# Nanobody substitutions at the surface of a CoA-binding protein

A phenylalanine on one helix of the target, a CoA-binding protein from Ignavibacterium sp., lies among framework and loop side chains of a 123-residue nanobody. All structures and effects described here come from computation, and none is measured.

Target sequence: MNSKISIDSFLSKKNIAVVEVSSKGKGFGTAVFSHLKKNEFNVFGVNINGGIYENEKLYKSLTLMPEKIDAVVTVVPSVETEKVITEANELRIKDIWMQ

Starting nanobody: QVQLVESGGGLVQAGGSLRLSCAASGFTSSNAIFGWYRQAPGKEREFVAAIPSTDPAGYYADSVKGRFTISRDNAKNTVYLQMNSLKPEDTAVYYCAVLIFSFSGGLIIEQYWGQGTQVTVSS

The two are predicted to dock like this:
Amino acid sequence: MNSKISIDSFLSKKNIAVVEVSSKGKGFGTAVFSHLKKNEFNVFGVNINGGIYENEKLYKSLTLMPEKIDAVVTVVPSVETEKVITEANELRIKDIWMQ
Amino acid sequence: QVQLVESGGGLVQAGGSLRLSCAASGFTSSNAIFGWYRQAPGKEREFVAAIPSTDPAGYYADSVKGRFTISRDNAKNTVYLQMNSLKPEDTAVYYCAVLIFSFSGGLIIEQYWGQGTQVTVSS
């Protein structure tokens, strides 16, 4: 299954949440988080247990993040990911990329 | 058109090794993350390993860390999964995937999957 999402125009100001990011540097979501961070996007990681990865706080939910989230990127289906997608829909976040 | 072609699957005894290959074409690898996923019968597809095109280090699921190694050859646009100390629980169809990032004027993320290669580990 192939998919594509475009998060458009002047995106240096867009806040992106990545689900999920491991405090221990594991998982595909952590790779995506690192990659986007290195390319200077404003990214925030979700981990249901919180924690820290590479000096960045990880958040248990989207509503706990310090900024309004414009887009959500998920790379692995899971029960935890479904909870975050439900939250994103309740917050009316329009740009949700799901693997 | 992006294509991913896996090879190297097969039948192996527990404790053995296999090396999977995923040859990619139709894009440049400068802003990509390659990954391996697997799916056993009756189970959800699960993450195995990932490696960004620009990072020598791989990312792994807990269940395979220390036994599996992801690597890439950027000149061949190919990613590998070396699977050692195989267990019957590793039996699954293994899929190569790539996330391709484009940063011009925004963020575009594209994901492509291979067709999969069967790995069967007998006890």

Numbering is sequential along each chain rather than by an antibody scheme. The central phenylalanine, target Phe28, touches binder Ile33, Tyr37, Phe47, Ala50 and Leu99. CDR1 and CDR2 face the helical stretch that follows it, while CDR3 pairs its backbone with the target strand from Ser3 to Ile7. Each variant is built on and compared with the current lead, initially the starting nanobody.

1. F101P replaces a CDR3 ring that rests on target Val32, His35 and Leu36. The substitution is expected to reduce affinity sharply, and no reliable binding arrangement emerges. Proline probably both uncovers this helical patch and constrains the loop backbone.

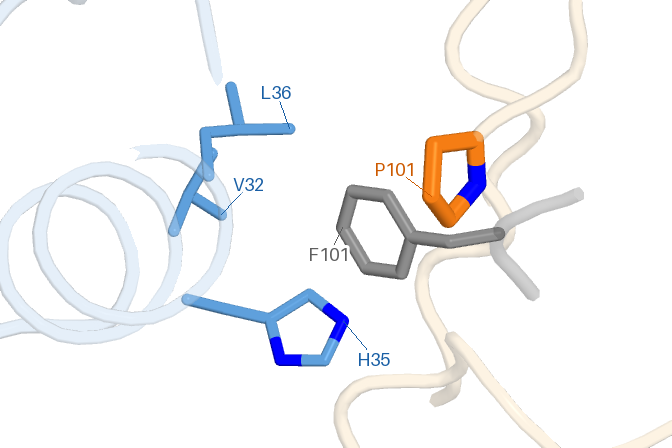
F101P beside target Val32, His35 and Leu36, with the old side chain gray, the new one orange and target residues blue. Dashes in these pictures mark polar contacts in a single prediction; the discussion ignores those that don't recur across predictions.

2. L99M alters a CDR3 leucine lying against target Phe28 and Trp97. The variant is expected to enhance affinity and becomes the current lead. Methionine keeps these partners and also reaches target Val32, suggesting that its longer, flexible chain fills the hydrophobic space better.

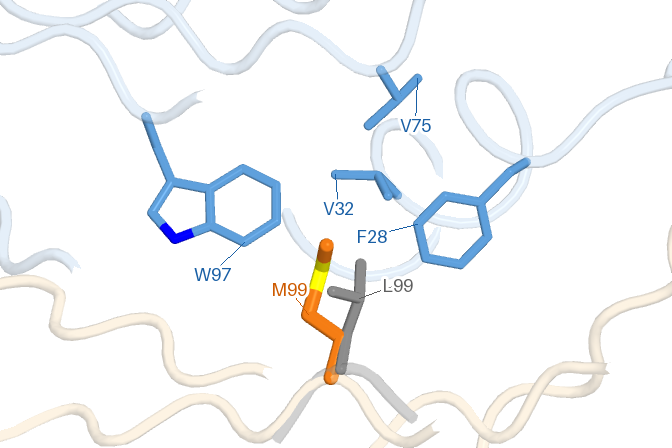
L99M with target Phe28, Val32, Val75 and Trp97.

3. A32Y enlarges a CDR1 residue that only grazes target His35. Enhanced affinity is expected, so the tyrosine is carried forward. It makes little contact itself, but neighboring binder Asn31 now packs against His35, so the benefit may come indirectly through loop shape.

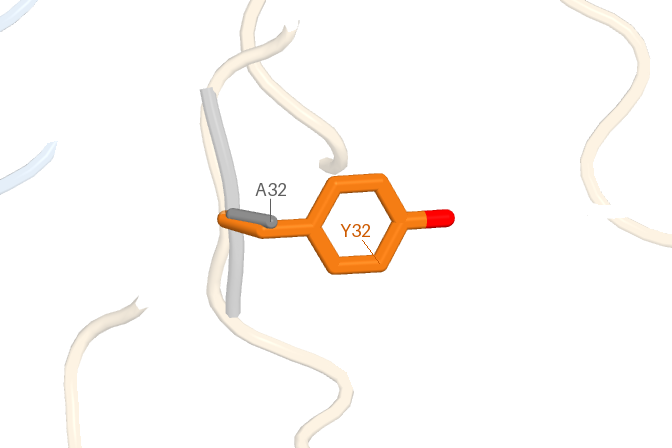
A32Y, with no target residue near enough to draw.

4. Y59V/E110N/Y112W spans CDR2 and CDR3. Tyr59 lies on target Thr30 and Ala31 and hydrogen-bonds to Ser34, Glu110 touches target Lys4, and Tyr112 skims target Met1 and Asn2. The combination is expected to reduce affinity greatly. Val59 scarcely reaches the target, and neither Asn110 nor Trp112 holds a stable contact; their separate costs are unresolved.

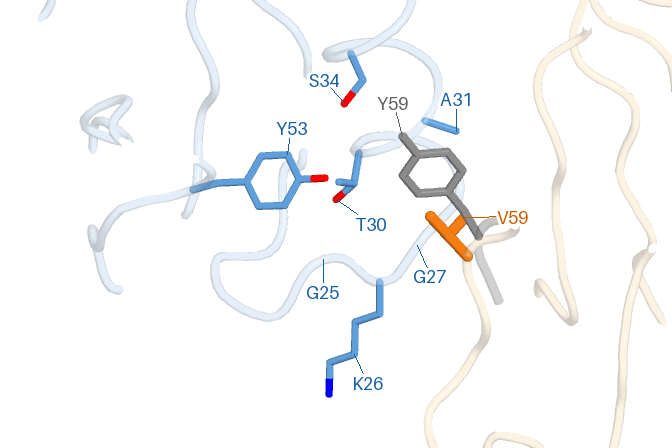
Y59V with target Gly27, Thr30, Ala31 and Ser34 among the surrounding residues.

5. L107E puts a charge where CDR3 leucine packs against target Leu36 and Phe41 and pairs with the Ile7 backbone. A large reduction in affinity is expected. Glutamate loses these interactions and touches target Lys14 instead, probably because a carboxylate is costly to bury among nonpolar side chains.

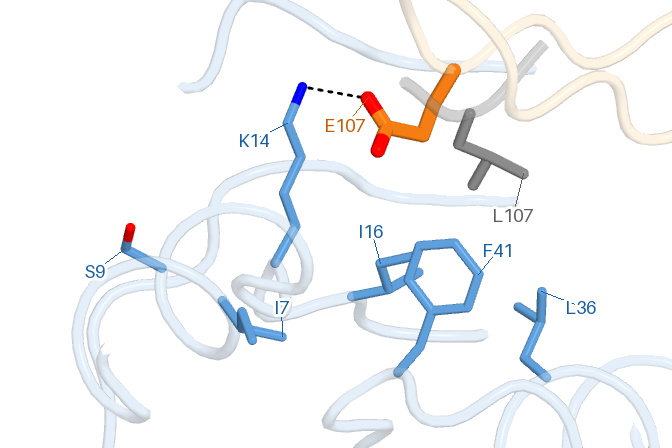
L107E near target Ile7, Lys14, Leu36 and Phe41.

6. Y59L changes only the CDR2 tyrosine that contacts target Thr30, Ala31 and Ser34. This too is expected to reduce affinity substantially. Leucine retains just Ala31, which suggests that the helix surface favors the ring's reach and its hydrogen-bonding hydroxyl over hydrophobicity alone.

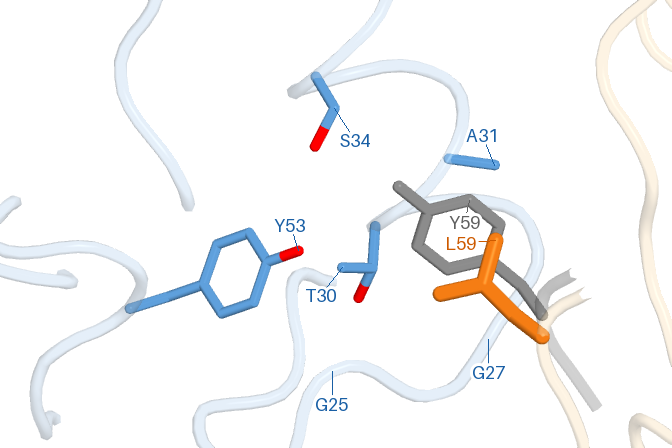
Y59L beside target Thr30, Ala31 and Ser34.

7. N31T exchanges the CDR1 asparagine resting against target His35. Expected affinity falls steeply. Threonine only brushes target His35 and Asn39, and binder Ile33 loses target Ala31. The branched side chain may seat the loop less well on the helix.

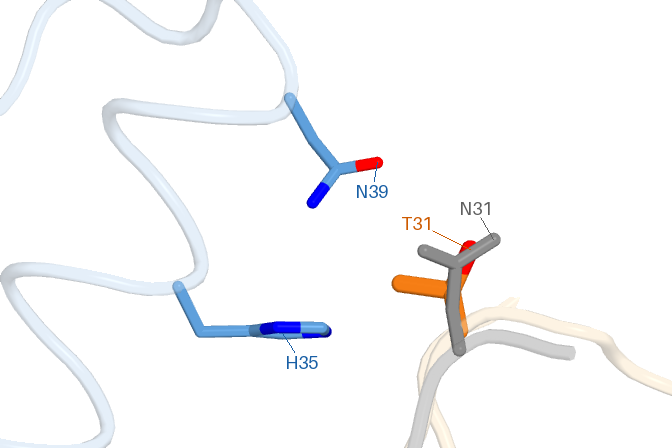
N31T with target His35 and Asn39.

8. F103L/G106L/Y112D alters CDR3 at Phe103, which packs against target Asn39 and Phe41, at Gly106, which skirts target Ile7, Ser9 and Leu11, and at Tyr112, near the target's N-terminus. The variant is expected to reduce affinity severely and yields no dependable complex. Lost aromatic packing or a stiffer turn could contribute, but no substitution is isolated.

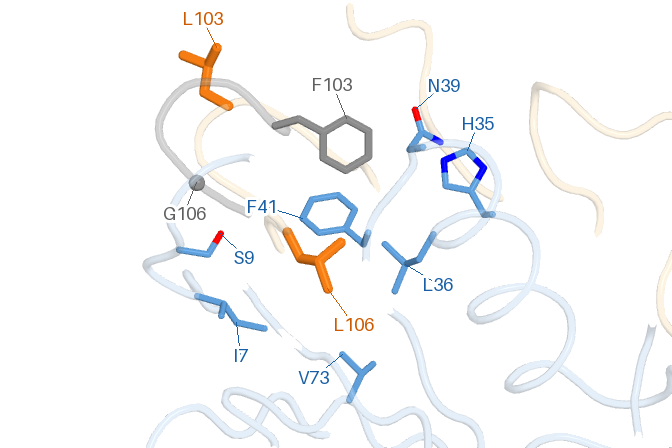
F103L/G106L laid onto the earlier design's pose, near target Ile7, Ser9, Asn39 and Phe41.

9. Y112E acts alone on the CDR3 tyrosine that lightly touches target Met1 and Asn2. It is expected to reduce affinity by a wide margin. Glutamate finds no lasting partner, and binder Tyr37 loses its hydrogen bond to target Gln99. The tyrosine's sparse contacts do not explain so large an effect; it may support the loop's base.

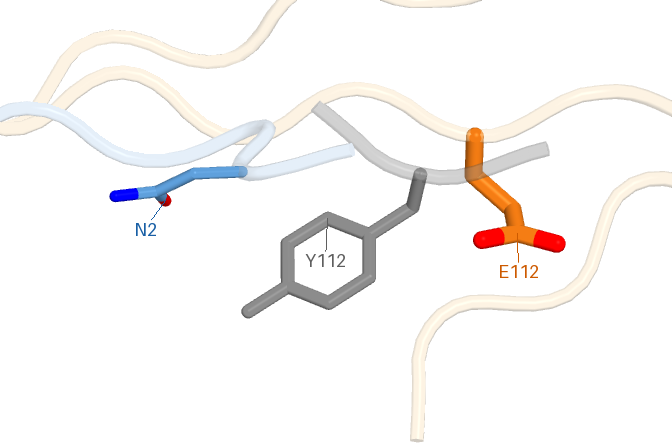
Y112E beside target Asn2.

10. I33W/G106N/L107F adds bulk at CDR1 Ile33, which touches target Phe28, Ala31, Val32 and His35, at the lightly engaged Gly106, and at the strand-pairing Leu107. Affinity is expected to be much reduced. The nanobody docks differently: Trp33 keeps the same partners, Asn106 grazes target Lys94, and Phe107 meets target Ile7, Phe10 and Trp97 without the backbone bond. The original arrangement may lack room for the combined bulk.

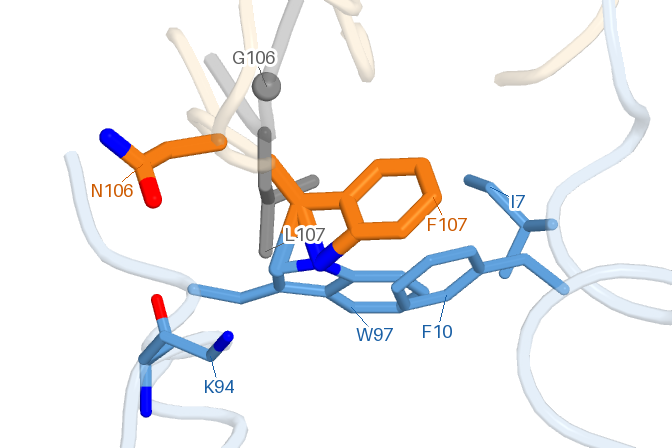
L107F/G106N with target Ile7, Phe10, Lys94 and Trp97, the old binder laid onto the new pose.

11. G106W places a large ring at the CDR3 glycine bordering target Ile7, Ser9 and Leu11. This is expected to reduce affinity. Tryptophan reaches target Asp8 and Phe10, but binder Leu107 loses target Leu36 and binder Ile33 loses target Ala31. The added contact apparently comes at the expense of existing packing.

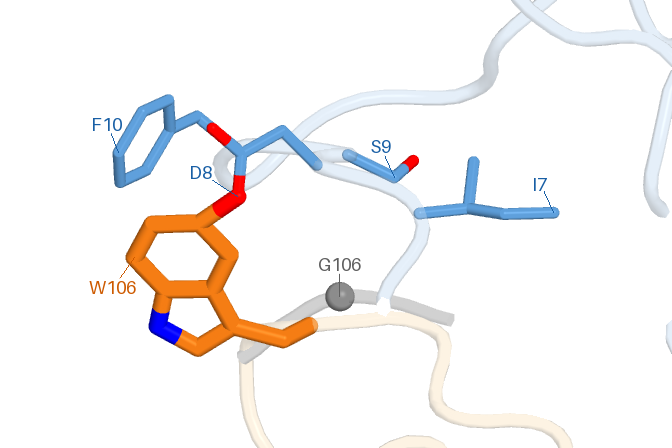
G106W with target Ile7, Asp8, Ser9 and Phe10.

12. P52E/A57K/Q111M combines CDR2 and CDR3 substitutions. Pro52 hardly meets target Ala31 and His35, and Ala57 has no stable partner. Gln111 pairs with the target Ser3 backbone, touches Trp97 and hydrogen-bonds to Gln99. The variant is expected to enhance affinity and becomes the current lead. Glu52 hydrogen-bonds to target Ser34 and His35 and forms a salt bridge with Lys38, while Lys57 bonds to target Tyr53 and pairs with Glu54. Met111 keeps the backbone pairing and extends to target Phe28 and Val75. Complementary charge and fuller hydrophobic packing are both plausible contributors.

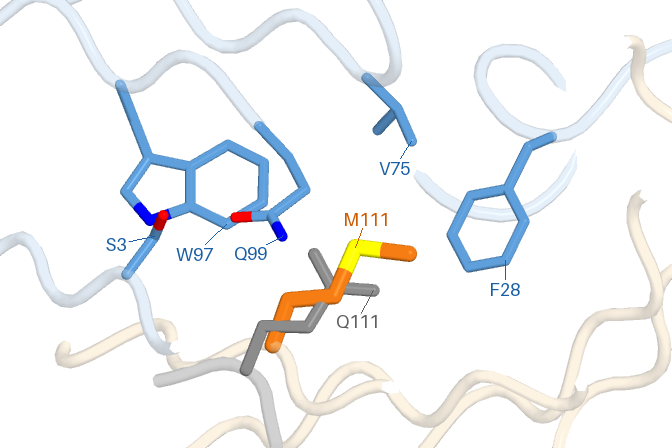
Q111M with target Ser3, Phe28, Val75, Trp97 and Gln99.

13. E52L/M99L/M111Q removes the glutamate bonded to target Ser34, His35 and Lys38 and reverts both methionines beside target Phe28. The expected result is a major reduction in affinity. Leu52 touches target Ala31 and His35 without polar bonds, Leu99 loses target Val32, and Gln111 loses target Phe28 and Val75. Variant 2 suggests that the reversion at position 99 accounts for some of the decline.

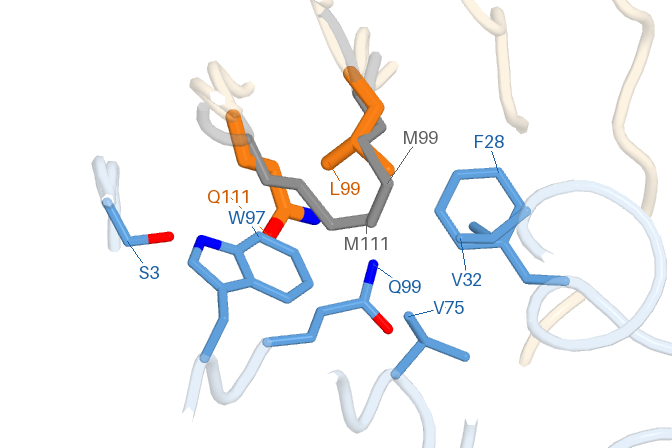
M111Q/M99L near target Phe28, Val32, Val75 and Trp97.

14. I33L/A50G/L107I makes conservative changes at Ile33 on the target helix, Ala50 against target Phe28, and Leu107 against target Ile7, Leu36 and Phe41. Together they are expected to reduce affinity markedly. Leu33 keeps its partners, Gly50 nearly loses Phe28, and Ile107 trades Leu36 for target Ile16. Small shape differences may add up, though none can be singled out.

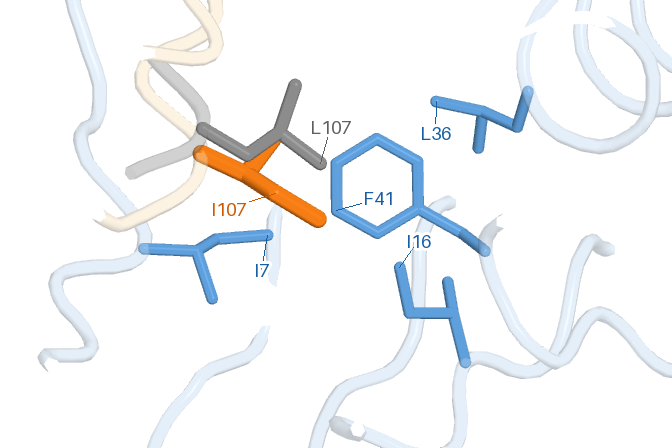
L107I with target Ile7, Ile16, Leu36 and Phe41.

15. G105R replaces a CDR3 glycine whose backbone hydrogen-bonds to target Ser9. Affinity is expected to remain essentially unchanged, and the current lead keeps glycine. Arginine only skims Ser9 and the bond disappears, suggesting that this peripheral interaction contributes little.

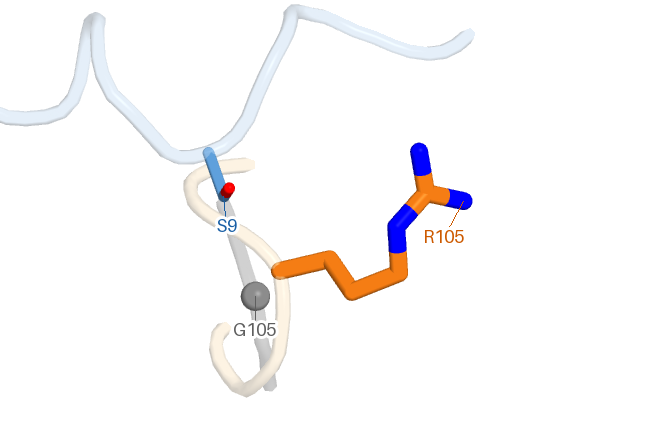
G105R beside target Ser9.

16. I33F introduces a ring at the CDR1 isoleucine set among target Phe28, Ala31, Val32 and His35. A pronounced reduction in affinity is expected. Phenylalanine misses Val32, and the hydrogen bonds from binder Asn31 to target His35 and binder Glu52 to target Ser34 vanish. The ring probably fits poorly and displaces its neighbors.

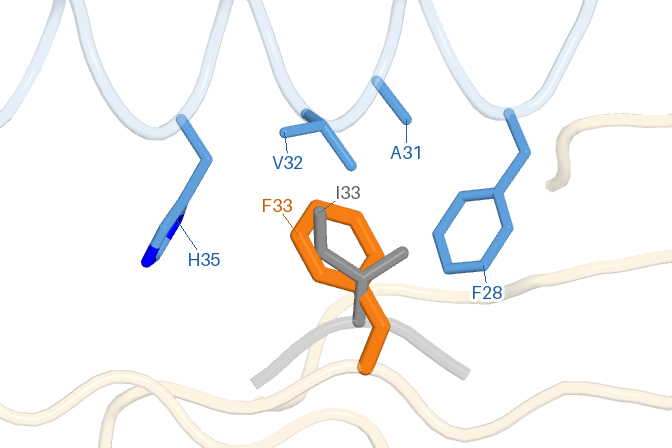
I33F with target Phe28, Ala31, Val32 and His35.

17. M111R replaces the CDR3 methionine lying against target Phe28, Val75, Trp97 and Gln99. The substitution is expected to reduce affinity. Arginine hydrogen-bonds to Gln99 and the Val75 backbone but gives up packing against Phe28 and Val75, while binder Tyr37 and Trp113 lose target Val76. The polar bonds apparently do not repay the lost hydrophobic contact.

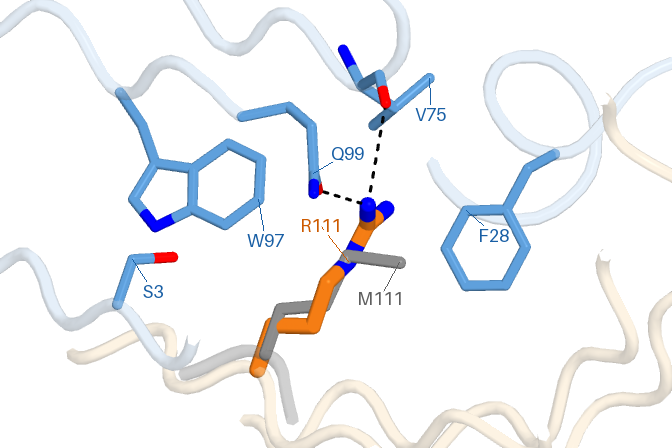
M111R with target Ser3, Phe28, Val75, Trp97 and Gln99.

18. E52R reverses the charge of the CDR2 residue that engages target Ser34, His35 and Lys38. It is expected to reduce affinity drastically, and the complex has no well-defined arrangement. Repulsion from Lys38, lost hydrogen bonds and added length are likely causes.

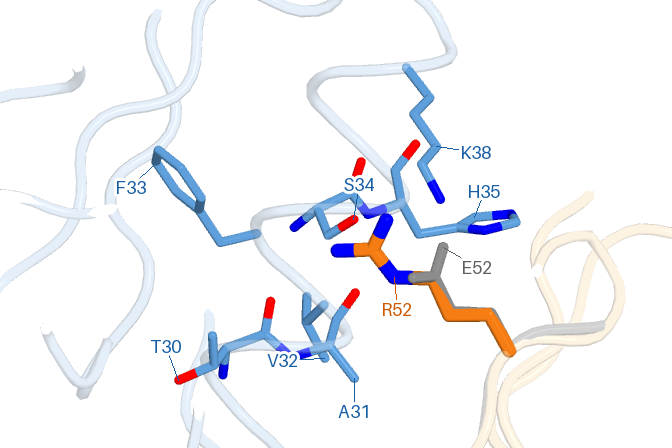
E52R laid onto the earlier design's pose, near target Ser34, His35 and Lys38.

19. F34W enlarges a CDR1 residue in marginal contact with target Phe28. No appreciable change in affinity is expected, and the substitution is not retained. Tryptophan is equally remote, consistent with a side chain that contributes little directly to the interface.

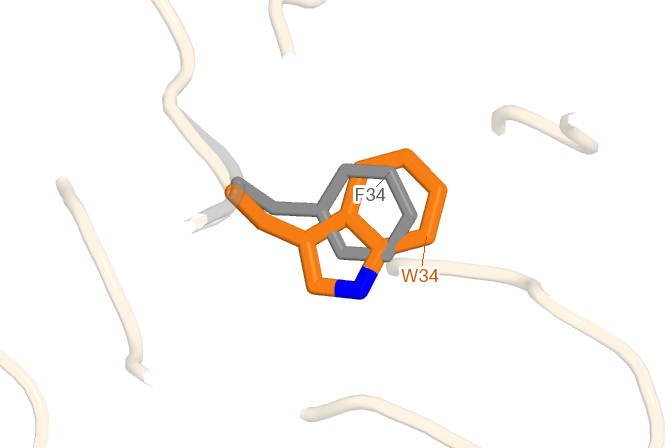
F34W, with no target residue within drawing range.

The best design overall is variant 12, which carries A32Y/P52E/A57K/L99M/Q111M. Its predicted affinity is far higher than that of the starting nanobody, and its interface is modelled with confidence.

Final nanobody: QVQLVESGGGLVQAGGSLRLSCAASGFTSSNYIFGWYRQAPGKEREFVAAIESTDPKGYYADSVKGRFTISRDNAKNTVYLQMNSLKPEDTAVYYCAVMIFSFSGGLIIEMYWGQGTQVTVSS

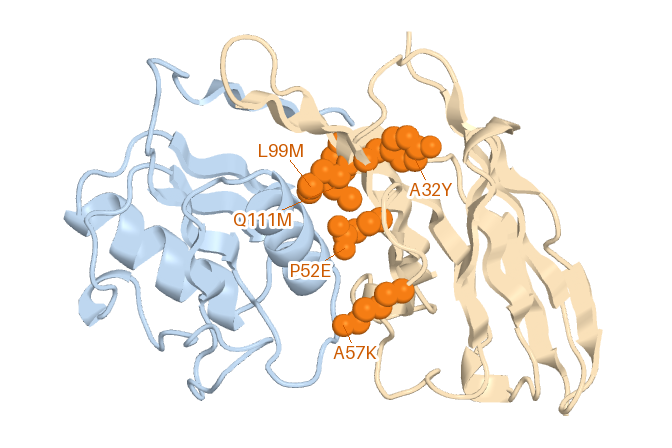
The whole final complex, with the target pale blue, the binder pale orange and side chains that differ from the start as orange spheres.

The predictions favor closely fitted nonpolar side chains around target Phe28, Val32, Val75 and Trp97: isoleucine at binder position 33 and flexible methionines at 99 and 111. They also favor a CDR3 that pairs with the target's N-terminal strand, with binder Phe101 and Leu107 covering target Leu36 and its neighbors.

On the polar side of the helix, the preferred binder residues are Asn31 against target His35, Tyr59 bonded to target Ser34, and an acidic residue at 52 facing target Lys38. Binder Lys57 complements target Glu54, although its contribution is not isolated. Binder Tyr32 and Tyr112 are favored despite little direct contact, whereas positions 34 and 105 tolerate the substitutions tried.

The predictions argue against charge at binder positions 107, 111 and 112, positive charge at 52, proline at 101, large rings at 33 and 106, and aliphatic replacements for Tyr59. New contacts appear useful only when the surrounding packing is preserved.